Designing a three-helix minibinder against a suppressor of fused domain protein

The target is a suppressor of fused domain protein from unclassified Cellulomonas; the chain used here may be only one domain of it.

Target sequence: MAYAPGRAFGSVLQGCSAYRAGDHWHYVTYGLSNLFDDDEGDNDGFSGWGYELTWRVRDAGAEGEAPGWPFTVLQRVAKWASDAGVLLADGSFFTIGSSITGHPHSDGPETPLNGVLLVADPELGEIHTPNGRVQFLQLVGIGPETFARLEADAAAVTDQMRQEDALLVTVVGG

Starting binder, a 65-residue minibinder: ESELLKEKKKEARDLISKNREKIRSNPSAVMKELQKISNGLTFDELVELHKLIRKLIKKVKKEAR

Modelled complex:
Amino acid sequence: MAYAPGRAFGSVLQGCSAYRAGDHWHYVTYGLSNLFDDDEGDNDGFSGWGYELTWRVRDAGAEGEAPGWPFTVLQRVAKWASDAGVLLADGSFFTIGSSITGHPHSDGPETPLNGVLLVADPELGEIHTPNGRVQFLQLVGIGPETFARLEADAAAVTDQMRQEDALLVTVVGG
Amino acid sequence: ESELLKEKKKEARDLISKNREKIRSNPSAVMKELQKISNGLTFDELVELHKLIRKLIKKVKKEAR
Repeated sequence: MAYAPGRAFGSVLQGCSAYRAGDHWHYVTYGLSNLFDDDEGDNDGFSGWGYELTWRVRDAGAEGEAPGWPFTVLQRVAKWASDAGVLLADGSFFTIGSSITGHPHSDGPETPLNGVLLVADPELGEIHTPNGRVQFLQLVGIGPETFARLEADAAAVTDQMRQEDALLVTVVGG
Repeated sequence: ESELLKEKKKEARDLISKNREKIRSNPSAVMKELQKISNGLTFDELVELHKLIRKLIKKVKKEAR
């Protein structure tokens, strides 16, 4: 069900939870935003782009329980982002290996989706904490055709995707 | 290294060089443009580009004392 906070996979994340959201699971990370703090606590916009990652997933093969593979992928993305101090924001897109599920290395299903688009999470958006503002960036699994369209006109393609599915659920396994 | 990554590194260096004062005082617009330059890369390429960006920004901030 929910991923226990602080469970280590060699990750920089303190935790990640999965919440049932109707017909899909909504994964939310904790602790990633703290990893971009400056040594001197400076949040001037170079190292202070605080964010957490989310992901809305429907896996046809995993009815009844939250699949585990999204935790694994989120841990890897978090480690990569932390190690390099990657500037991620609404509108970021990139490829991530041969597939977004980590198949066949992970238990995730085979999928042609090999890229990620980041959007502001449609429900969580941005929150205020005692340590500052945190933006929730949702992963959206995309295939090569969508990736190419994003390269040509990212804003138009993203808007069309939201019109087709306001929650931008990533569907695998069927 | 891919030709695409070489081009994006050049774009990032040029943008940072042209905007030293903004990076020191109000970097938001420059950081947004750097994020856009970063799009369309593989995971490994994105990491490499951002290592360069961080190095250059730190250098600009040190120059301001």

The structures described here are computed models, and each effect was judged by comparing a structure prediction model's scores for the interface, so nothing below was measured in a laboratory.

The first variant carried Asn39Gln+Phe43His. It ranks far worse than the starting design, which therefore remained the working design. Binder Asn39 sits in the loop between helices 2 and 3, where its side chain hydrogen-bonds to the backbone of target Gly91 and Phe93 and touches Ser92 and Phe93. Binder Phe43, at the start of helix 3, lies against target Trp80, and its backbone pairs with that of Thr95. The model gave no dependable placement for either new side chain, so the replacement contacts cannot be read. Gln39 keeps the amide but is longer, and His43 is smaller and more polar than phenylalanine; either change could plausibly hurt, and the pair does not say which did.

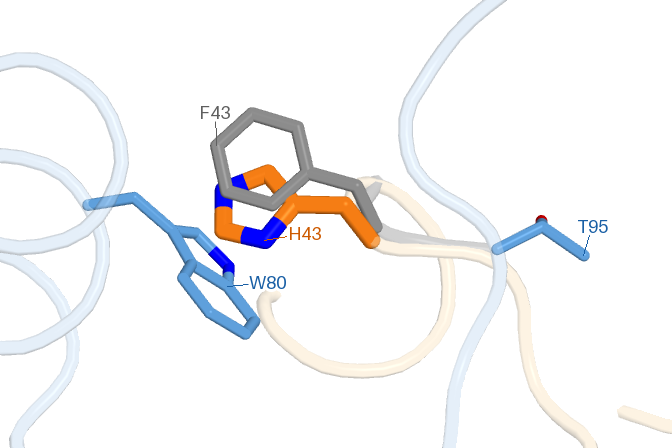
Close-up of Phe43His laid onto the earlier design's pose, with the old side chain in gray, the new one in orange and target residues Trp80 and Thr95 in blue. These views use one predicted model apiece and draw its polar contacts as dashes; the text counts only contacts that most of the models share.

The next variant combined Arg24Thr+His50Gly. It is predicted to bind about as tightly as the working design, and was not carried forward. Arg24, on helix 1, had no steady contact with the target, and neither did Thr24. His50, in the middle of helix 3, had rested on target Val86 and Leu87 and hydrogen-bonded through its side chain to the backbone of Leu87. Glycine gave all that up, keeping only slight contact with Ala84 and Leu87. Binder Met31, Gln35 and Leu46 shifted onto neighboring parts of the Val86–Leu87 loop, which may have made up for the loss.

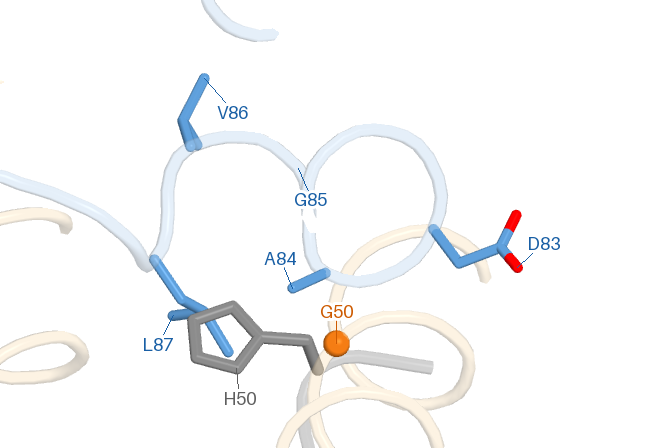
Close-up of His50Gly with target residues Asp83, Ala84, Gly85, Val86 and Leu87.

Leu4Lys+Gln35Ile came next. This variant outperforms the starting design in silico, and both mutations entered the working design. Lys4, on helix 1, formed a salt bridge with target Glu151, where Leu4 had made no steady contact. On helix 2, Gln35 had touched Ala89 and hydrogen-bonded to Ser92; Ile35 gave up that hydrogen bond and instead covered target Trp49, Leu87 and Ala89. A greasy side chain suits those largely nonpolar neighbors, which is a reasonable explanation for at least part of the gain, but this variant alone cannot divide the credit between the two positions.

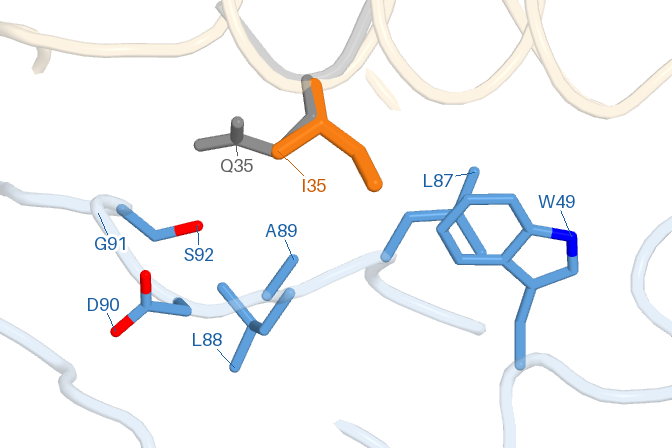
Close-up of Gln35Ile with target residues Trp49, Leu87, Leu88, Ala89, Asp90, Gly91 and Ser92.

A variant with Lys4Leu+Asn39Arg followed. It ranks far lower than the working design, which stayed unchanged. Lys4Leu removes the salt bridge to target Glu151, while Asn39Arg replaces the small amide that bonds to the backbone of Gly91 and Phe93 with a long, charged side chain. Neither new residue was placed reliably, so the contacts do not show how the interface was disturbed. The size and charge of arginine are a likely problem in the loop, though the two mutations were not separated here.

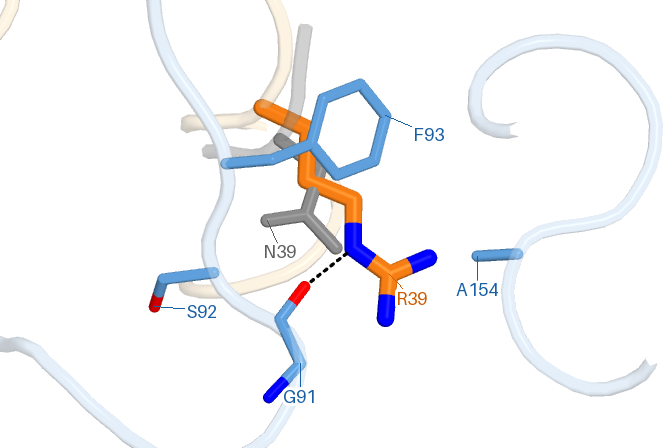
Close-up of Asn39Arg with target residues Gly91, Ser92, Phe93 and Ala154.

Leu41Trp+His50Met was then tried. The variant is predicted to bind far more weakly, and neither mutation was kept. Leu41 is in the binder's loop, its backbone paired with that of target Thr95; His50 was still the residue resting on Val86 and Leu87. Once again the model offered no trustworthy position for the new side chains. A bulky tryptophan in the loop may be hard to fit beside the target strand, but the contacts cannot confirm this or clear methionine at position 50.

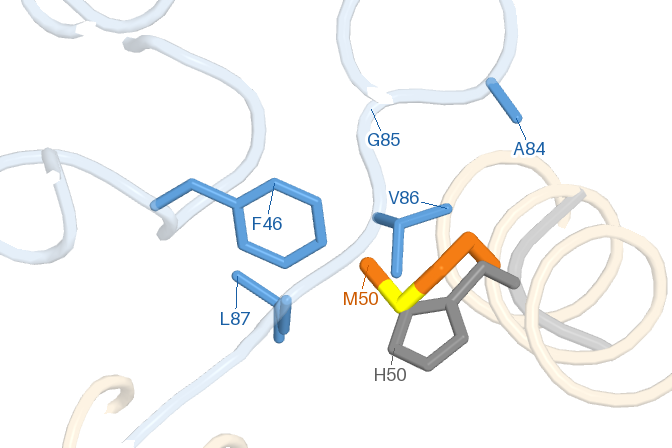
Close-up of His50Met laid onto the earlier design's pose, with target residues Phe46, Ala84, Gly85, Val86 and Leu87.

Next came a single mutation, Ile35Glu. It is expected to hurt binding badly, and Ile35 was retained. Glu35 still touched target Leu87 and Ala89 but lost Trp49, and two helix 2 neighbors, binder Met31 and Lys32, lost their contacts with Trp49 as well. The likely reason is charge: a carboxylate is poorly suited to a nonpolar patch that isoleucine had covered.

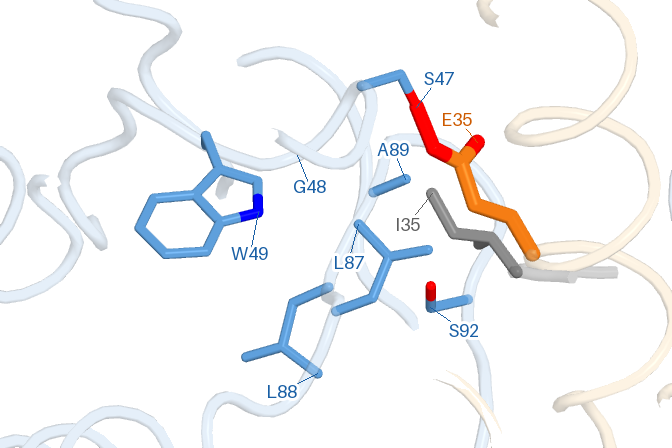
Close-up of Ile35Glu with target residues Ser47, Gly48, Trp49, Leu87, Leu88, Ala89 and Ser92.

Asn39Asp+Lys61Leu was the following variant. It underperforms the working design by a large margin in silico and was set aside. Asp39 kept its contact with target Phe93 but lost Ser92 and both hydrogen bonds to the backbone of Gly91 and Phe93. Near the end of helix 3, Lys61 had formed a salt bridge with target Asp42 and touched Asp44; Leu61 kept only the contact with Asp44. New contacts from binder Pro27, Ser28 and Ile35 did not rescue the variant. Both mutations cost polar interactions, so the damage cannot be assigned to one of them.

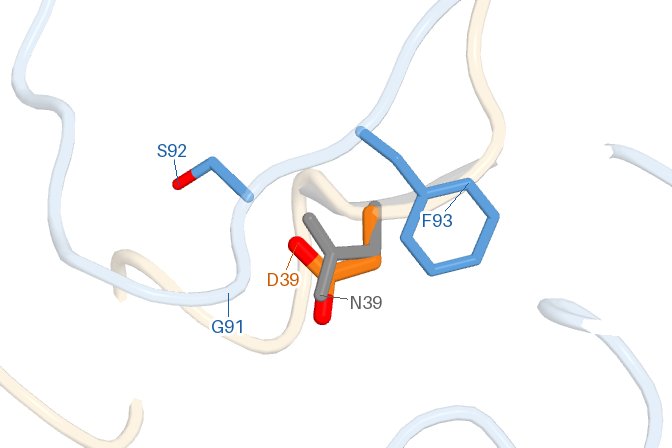
Close-up of Asn39Asp with target residues Gly91, Ser92 and Phe93.

The variant Ile35Leu exchanged one aliphatic side chain for another. It ranks level with the working design, so isoleucine stayed. Leu35 held on to target Trp49, Leu87 and Ala89 and added Leu88, while contacts from binder Lys32 to Trp49 and from Phe43 to Ile96 disappeared. The two residues are alike in size and greasiness, which fits the near-identical result.

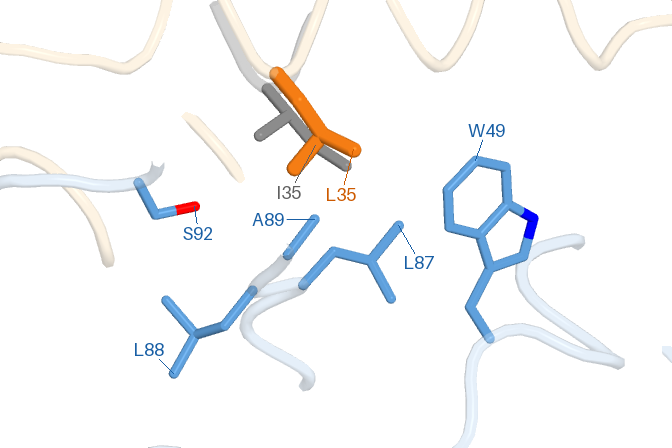
Close-up of Ile35Leu with target residues Trp49, Leu87, Leu88, Ala89 and Ser92.

Lys4Ala tested the helix 1 salt bridge on its own. It is predicted to bind about as tightly as the working design, and Lys4 was left in place. Alanine had no steady contact with the target, so the bridge to Glu151 was lost without a noticeable penalty. Charged pairs exposed to water often contribute little, and that may be the case here.

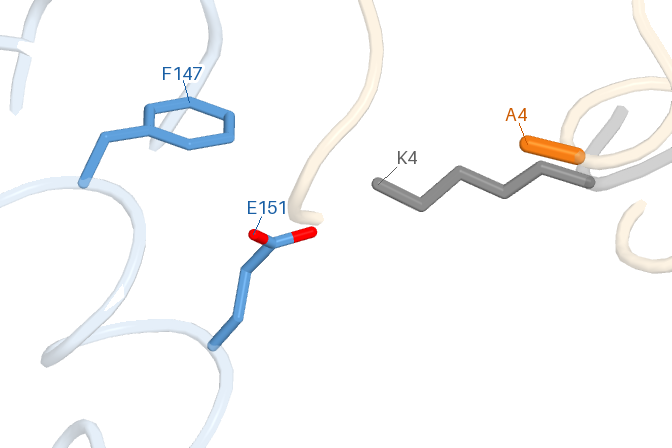
Close-up of Lys4Ala with target residues Phe147 and Glu151.

In the next variant, Phe43Met changed the first turn of helix 3. It ranks higher than the working design and was carried forward. Phe43 had touched target Trp80 and Ile96; Met43 kept both and added Phe94. The backbone at position 43 still paired with that of Thr95 and also gained a hydrogen bond to Trp80. Elsewhere, binder Leu46 lost Val86 and Lys51 lost Ala84. Methionine's flexible, nonpolar side chain may settle more easily among these large target residues than a rigid ring does.

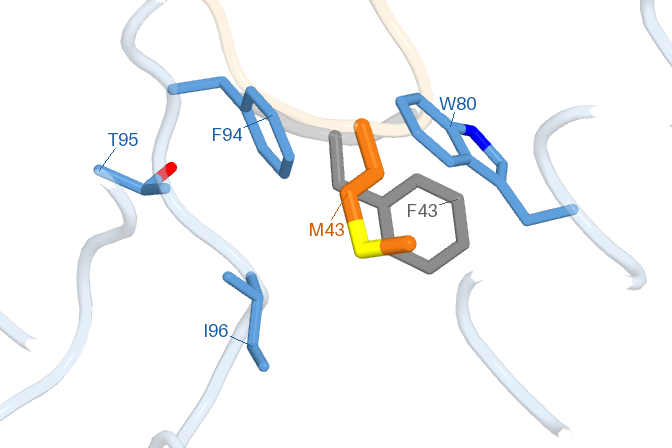
Close-up of Phe43Met with target residues Trp80, Phe94, Thr95 and Ile96.

Asn39Lys returned to the loop, this time alone. It is predicted to bind far more weakly, so Asn39 remained. Lys39 still touched target Gly91 and Phe93, but both hydrogen bonds to their backbone were gone, as was the contact with Ser92. A long, charged chain is evidently a poor stand-in for the short, neutral amide, and the lost hydrogen bonds are the most probable cause.

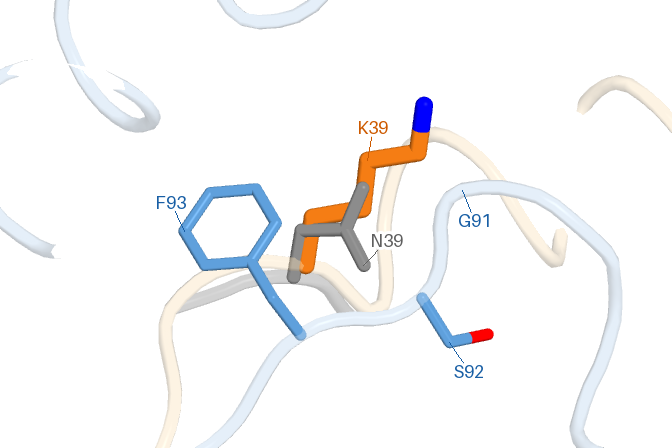
Close-up of Asn39Lys with target residues Gly91, Ser92 and Phe93.

Met43Tyr put an aromatic ring back at the start of helix 3. It ranks worse than the working design, and Met43 was kept. Tyr43 stayed against target Trp80 and Phe94, retained the backbone pairing with Thr95, and hydrogen-bonded through its side chain to the backbone of Trp80. It lost Ile96, however, and binder Lys32 lost Trp49. The ring's rigidity and added polarity may suit this greasy pocket less well than methionine, even with a new hydrogen bond.

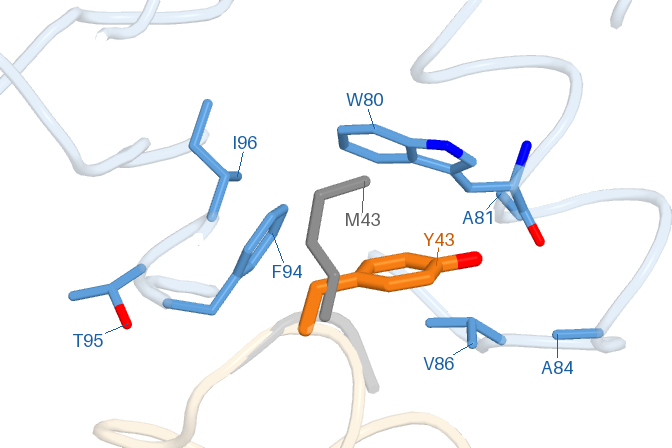
Close-up of Met43Tyr with target residues Trp80, Ala81, Ala84, Val86, Phe94, Thr95 and Ile96.

Two aromatic residues went in together as Ile35Tyr+Asn39Trp. The variant is expected to bind less well than the working design, and neither was adopted. Tyr35 kept target Leu87 and Ala89 but lost Trp49. Trp39 hydrogen-bonded through its side chain to the backbone of Gly91, though no longer to that of Phe93, and spread over Gly91, Ser92, Phe93 and Ala154. More surface was covered at position 39, yet this did not compensate for the losses. Which mutation cost more is unresolved.

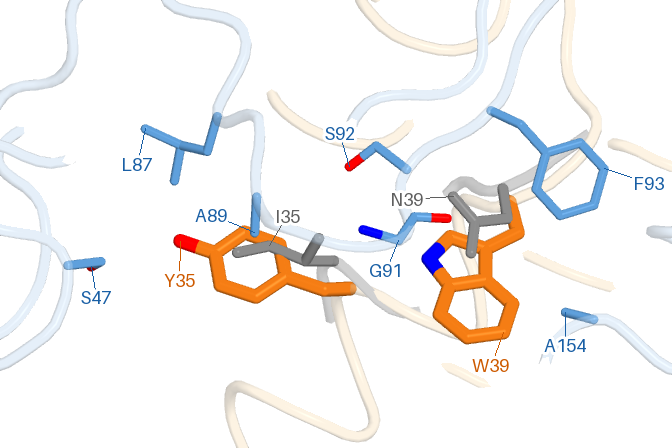
Close-up of Ile35Tyr and Asn39Trp with target residues Ser47, Leu87, Ala89, Gly91, Ser92, Phe93 and Ala154.

His50Trp+Lys58Glu followed, both on helix 3. This variant outperforms the working design in silico, and both mutations were carried forward. Trp50 kept target Val86 and Leu87 and reached Phe46, at the price of the histidine's hydrogen bond to the backbone of Leu87. Position 58 had no steady contact with the target before or after. Binder Met31 gained Gly45 and Leu46 regained Val86, while Val47 lost Trp80. The broad aromatic surface of Trp50 is the more visible reason for the gain, but Lys58Glu was never tested separately and may have contributed.

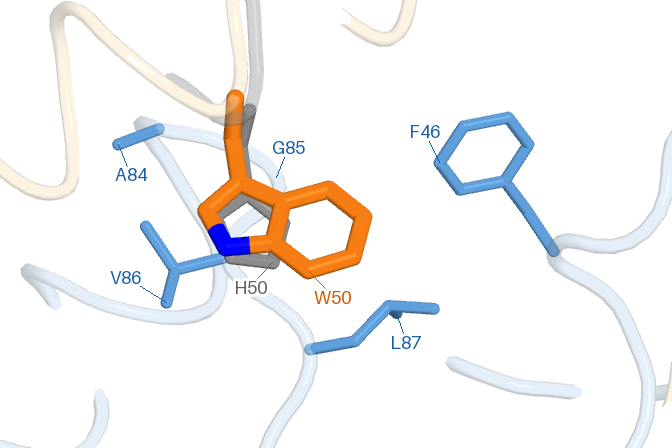
Close-up of His50Trp with target residues Phe46, Ala84, Gly85, Val86 and Leu87.

Lys4Leu was then tried without a partner. It ranks about the same as the working design, and Lys4 stayed. Leu4 kept only a marginal contact with target Glu151, and binder Lys61 picked up a hydrogen bond to the backbone of Asn43. Since restoring the original leucine costs so little, the earlier gain from Leu4Lys+Gln35Ile probably came mostly from Ile35, and the failure of Lys4Leu+Asn39Arg mostly from Arg39.

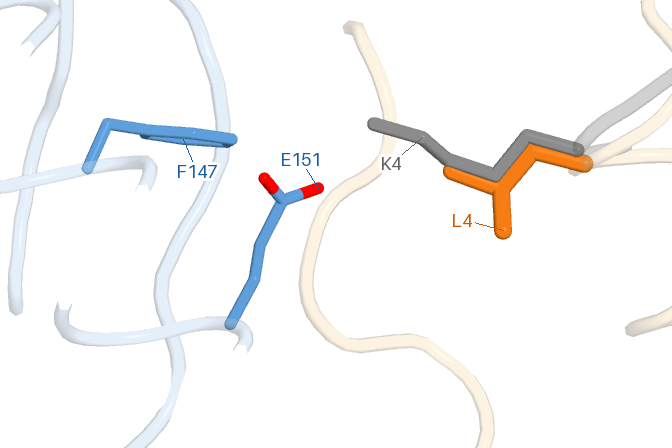
Close-up of Lys4Leu with target residues Phe147 and Glu151.

The next variant paired Gly40Lys+Met43Tyr. It is predicted to bind far more weakly, and the working design was unchanged. Gly40, in the loop, pairs through its backbone with target Phe93. Neither Lys40 nor Tyr43 could be placed with confidence. Met43Tyr had done less harm by itself, so Gly40Lys probably accounts for much of the damage; a long, charged side chain may not fit where glycine has none.

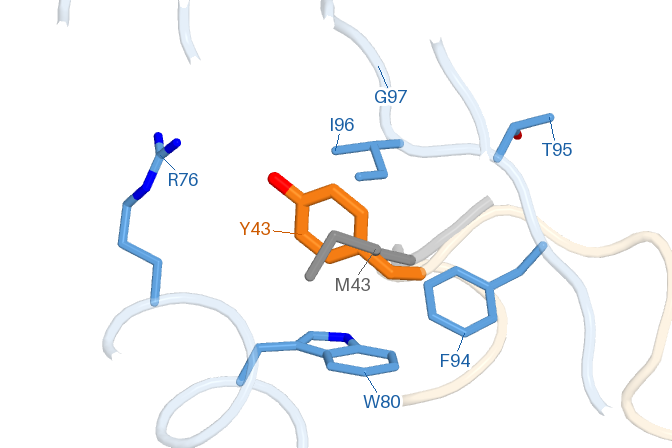
Close-up of Met43Tyr with target residues Arg76, Trp80, Phe94, Thr95, Ile96 and Gly97.

Leu41Ile+Ile53Glu was the last variant. It ranks far lower than the working design and was rejected. Ile41 preserved the backbone pairing with target Thr95, while Glu53 lost the light contact Ile53 had made with Phe46. Met31 also lost Gly45, and Arg54 lost its contact with Gly85. A negative charge near Phe46 is a plausible culprit, but these modest contact changes do not fully explain so large a drop, and Leu41Ile cannot be ruled out.

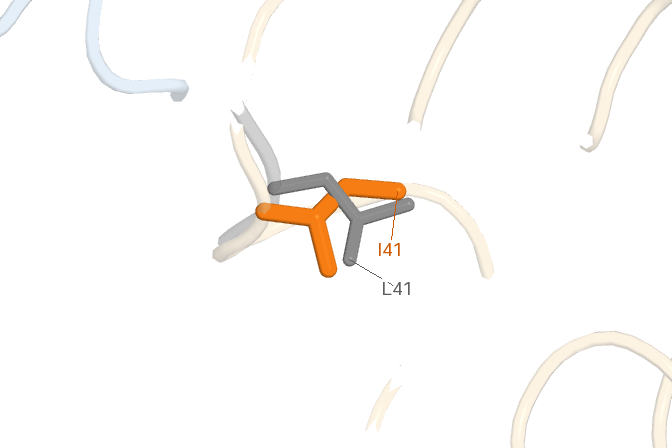
Close-up of Leu41Ile, with no target residue close enough to be drawn.

The best design overall is therefore the one that took in His50Trp+Lys58Glu. It differs from the start by Leu4Lys, Gln35Ile, Phe43Met, His50Trp and Lys58Glu, and it is predicted to bind far more tightly than the starting design.

Final binder: ESEKLKEKKKEARDLISKNREKIRSNPSAVMKELIKISNGLTMDELVELWKLIRKLIEKVKKEAR

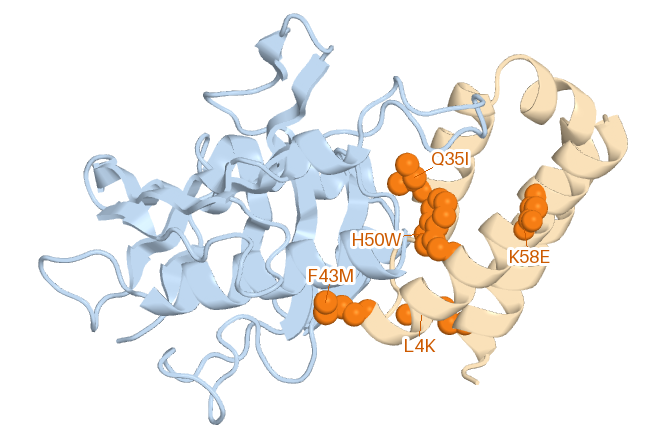
The whole final complex, with the target in pale blue, the binder in pale orange and the side chains that differ from the start shown as orange spheres.

What the predictions favor for this target is a nonpolar helical face beside a precisely fitted loop. The loop is the least forgiving part. Position 39 favors asparagine, whose short, neutral side chain bonds to the backbone of target Gly91 and Phe93: lysine alone was far worse, and glutamine, arginine, aspartate and tryptophan all appeared in variants that lost ground. Gly40 and Leu41 pair with the target through their backbones, and are best left alone, although their mutations were tested only in combination.

On helix 2, position 35 calls for a medium-sized aliphatic residue against target Trp49, Leu87 and Ala89. Isoleucine and leucine were equivalent, glutamate was strongly disfavored, and tyrosine appeared only in a losing pair. On helix 3, position 43 favors methionine over phenylalanine or tyrosine beside Trp80, Phe94 and Ile96. Position 50 appears to favor tryptophan over Phe46, Val86 and Leu87, with the caveat that Lys58Glu came with it; glycine, also tested in a pair, brought little change there. Position 4 is permissive, as lysine, alanine and leucine performed alike, so its salt bridge to Glu151 should not be counted on for affinity. The main things to avoid are charge on the nonpolar face and long side chains in place of Asn39.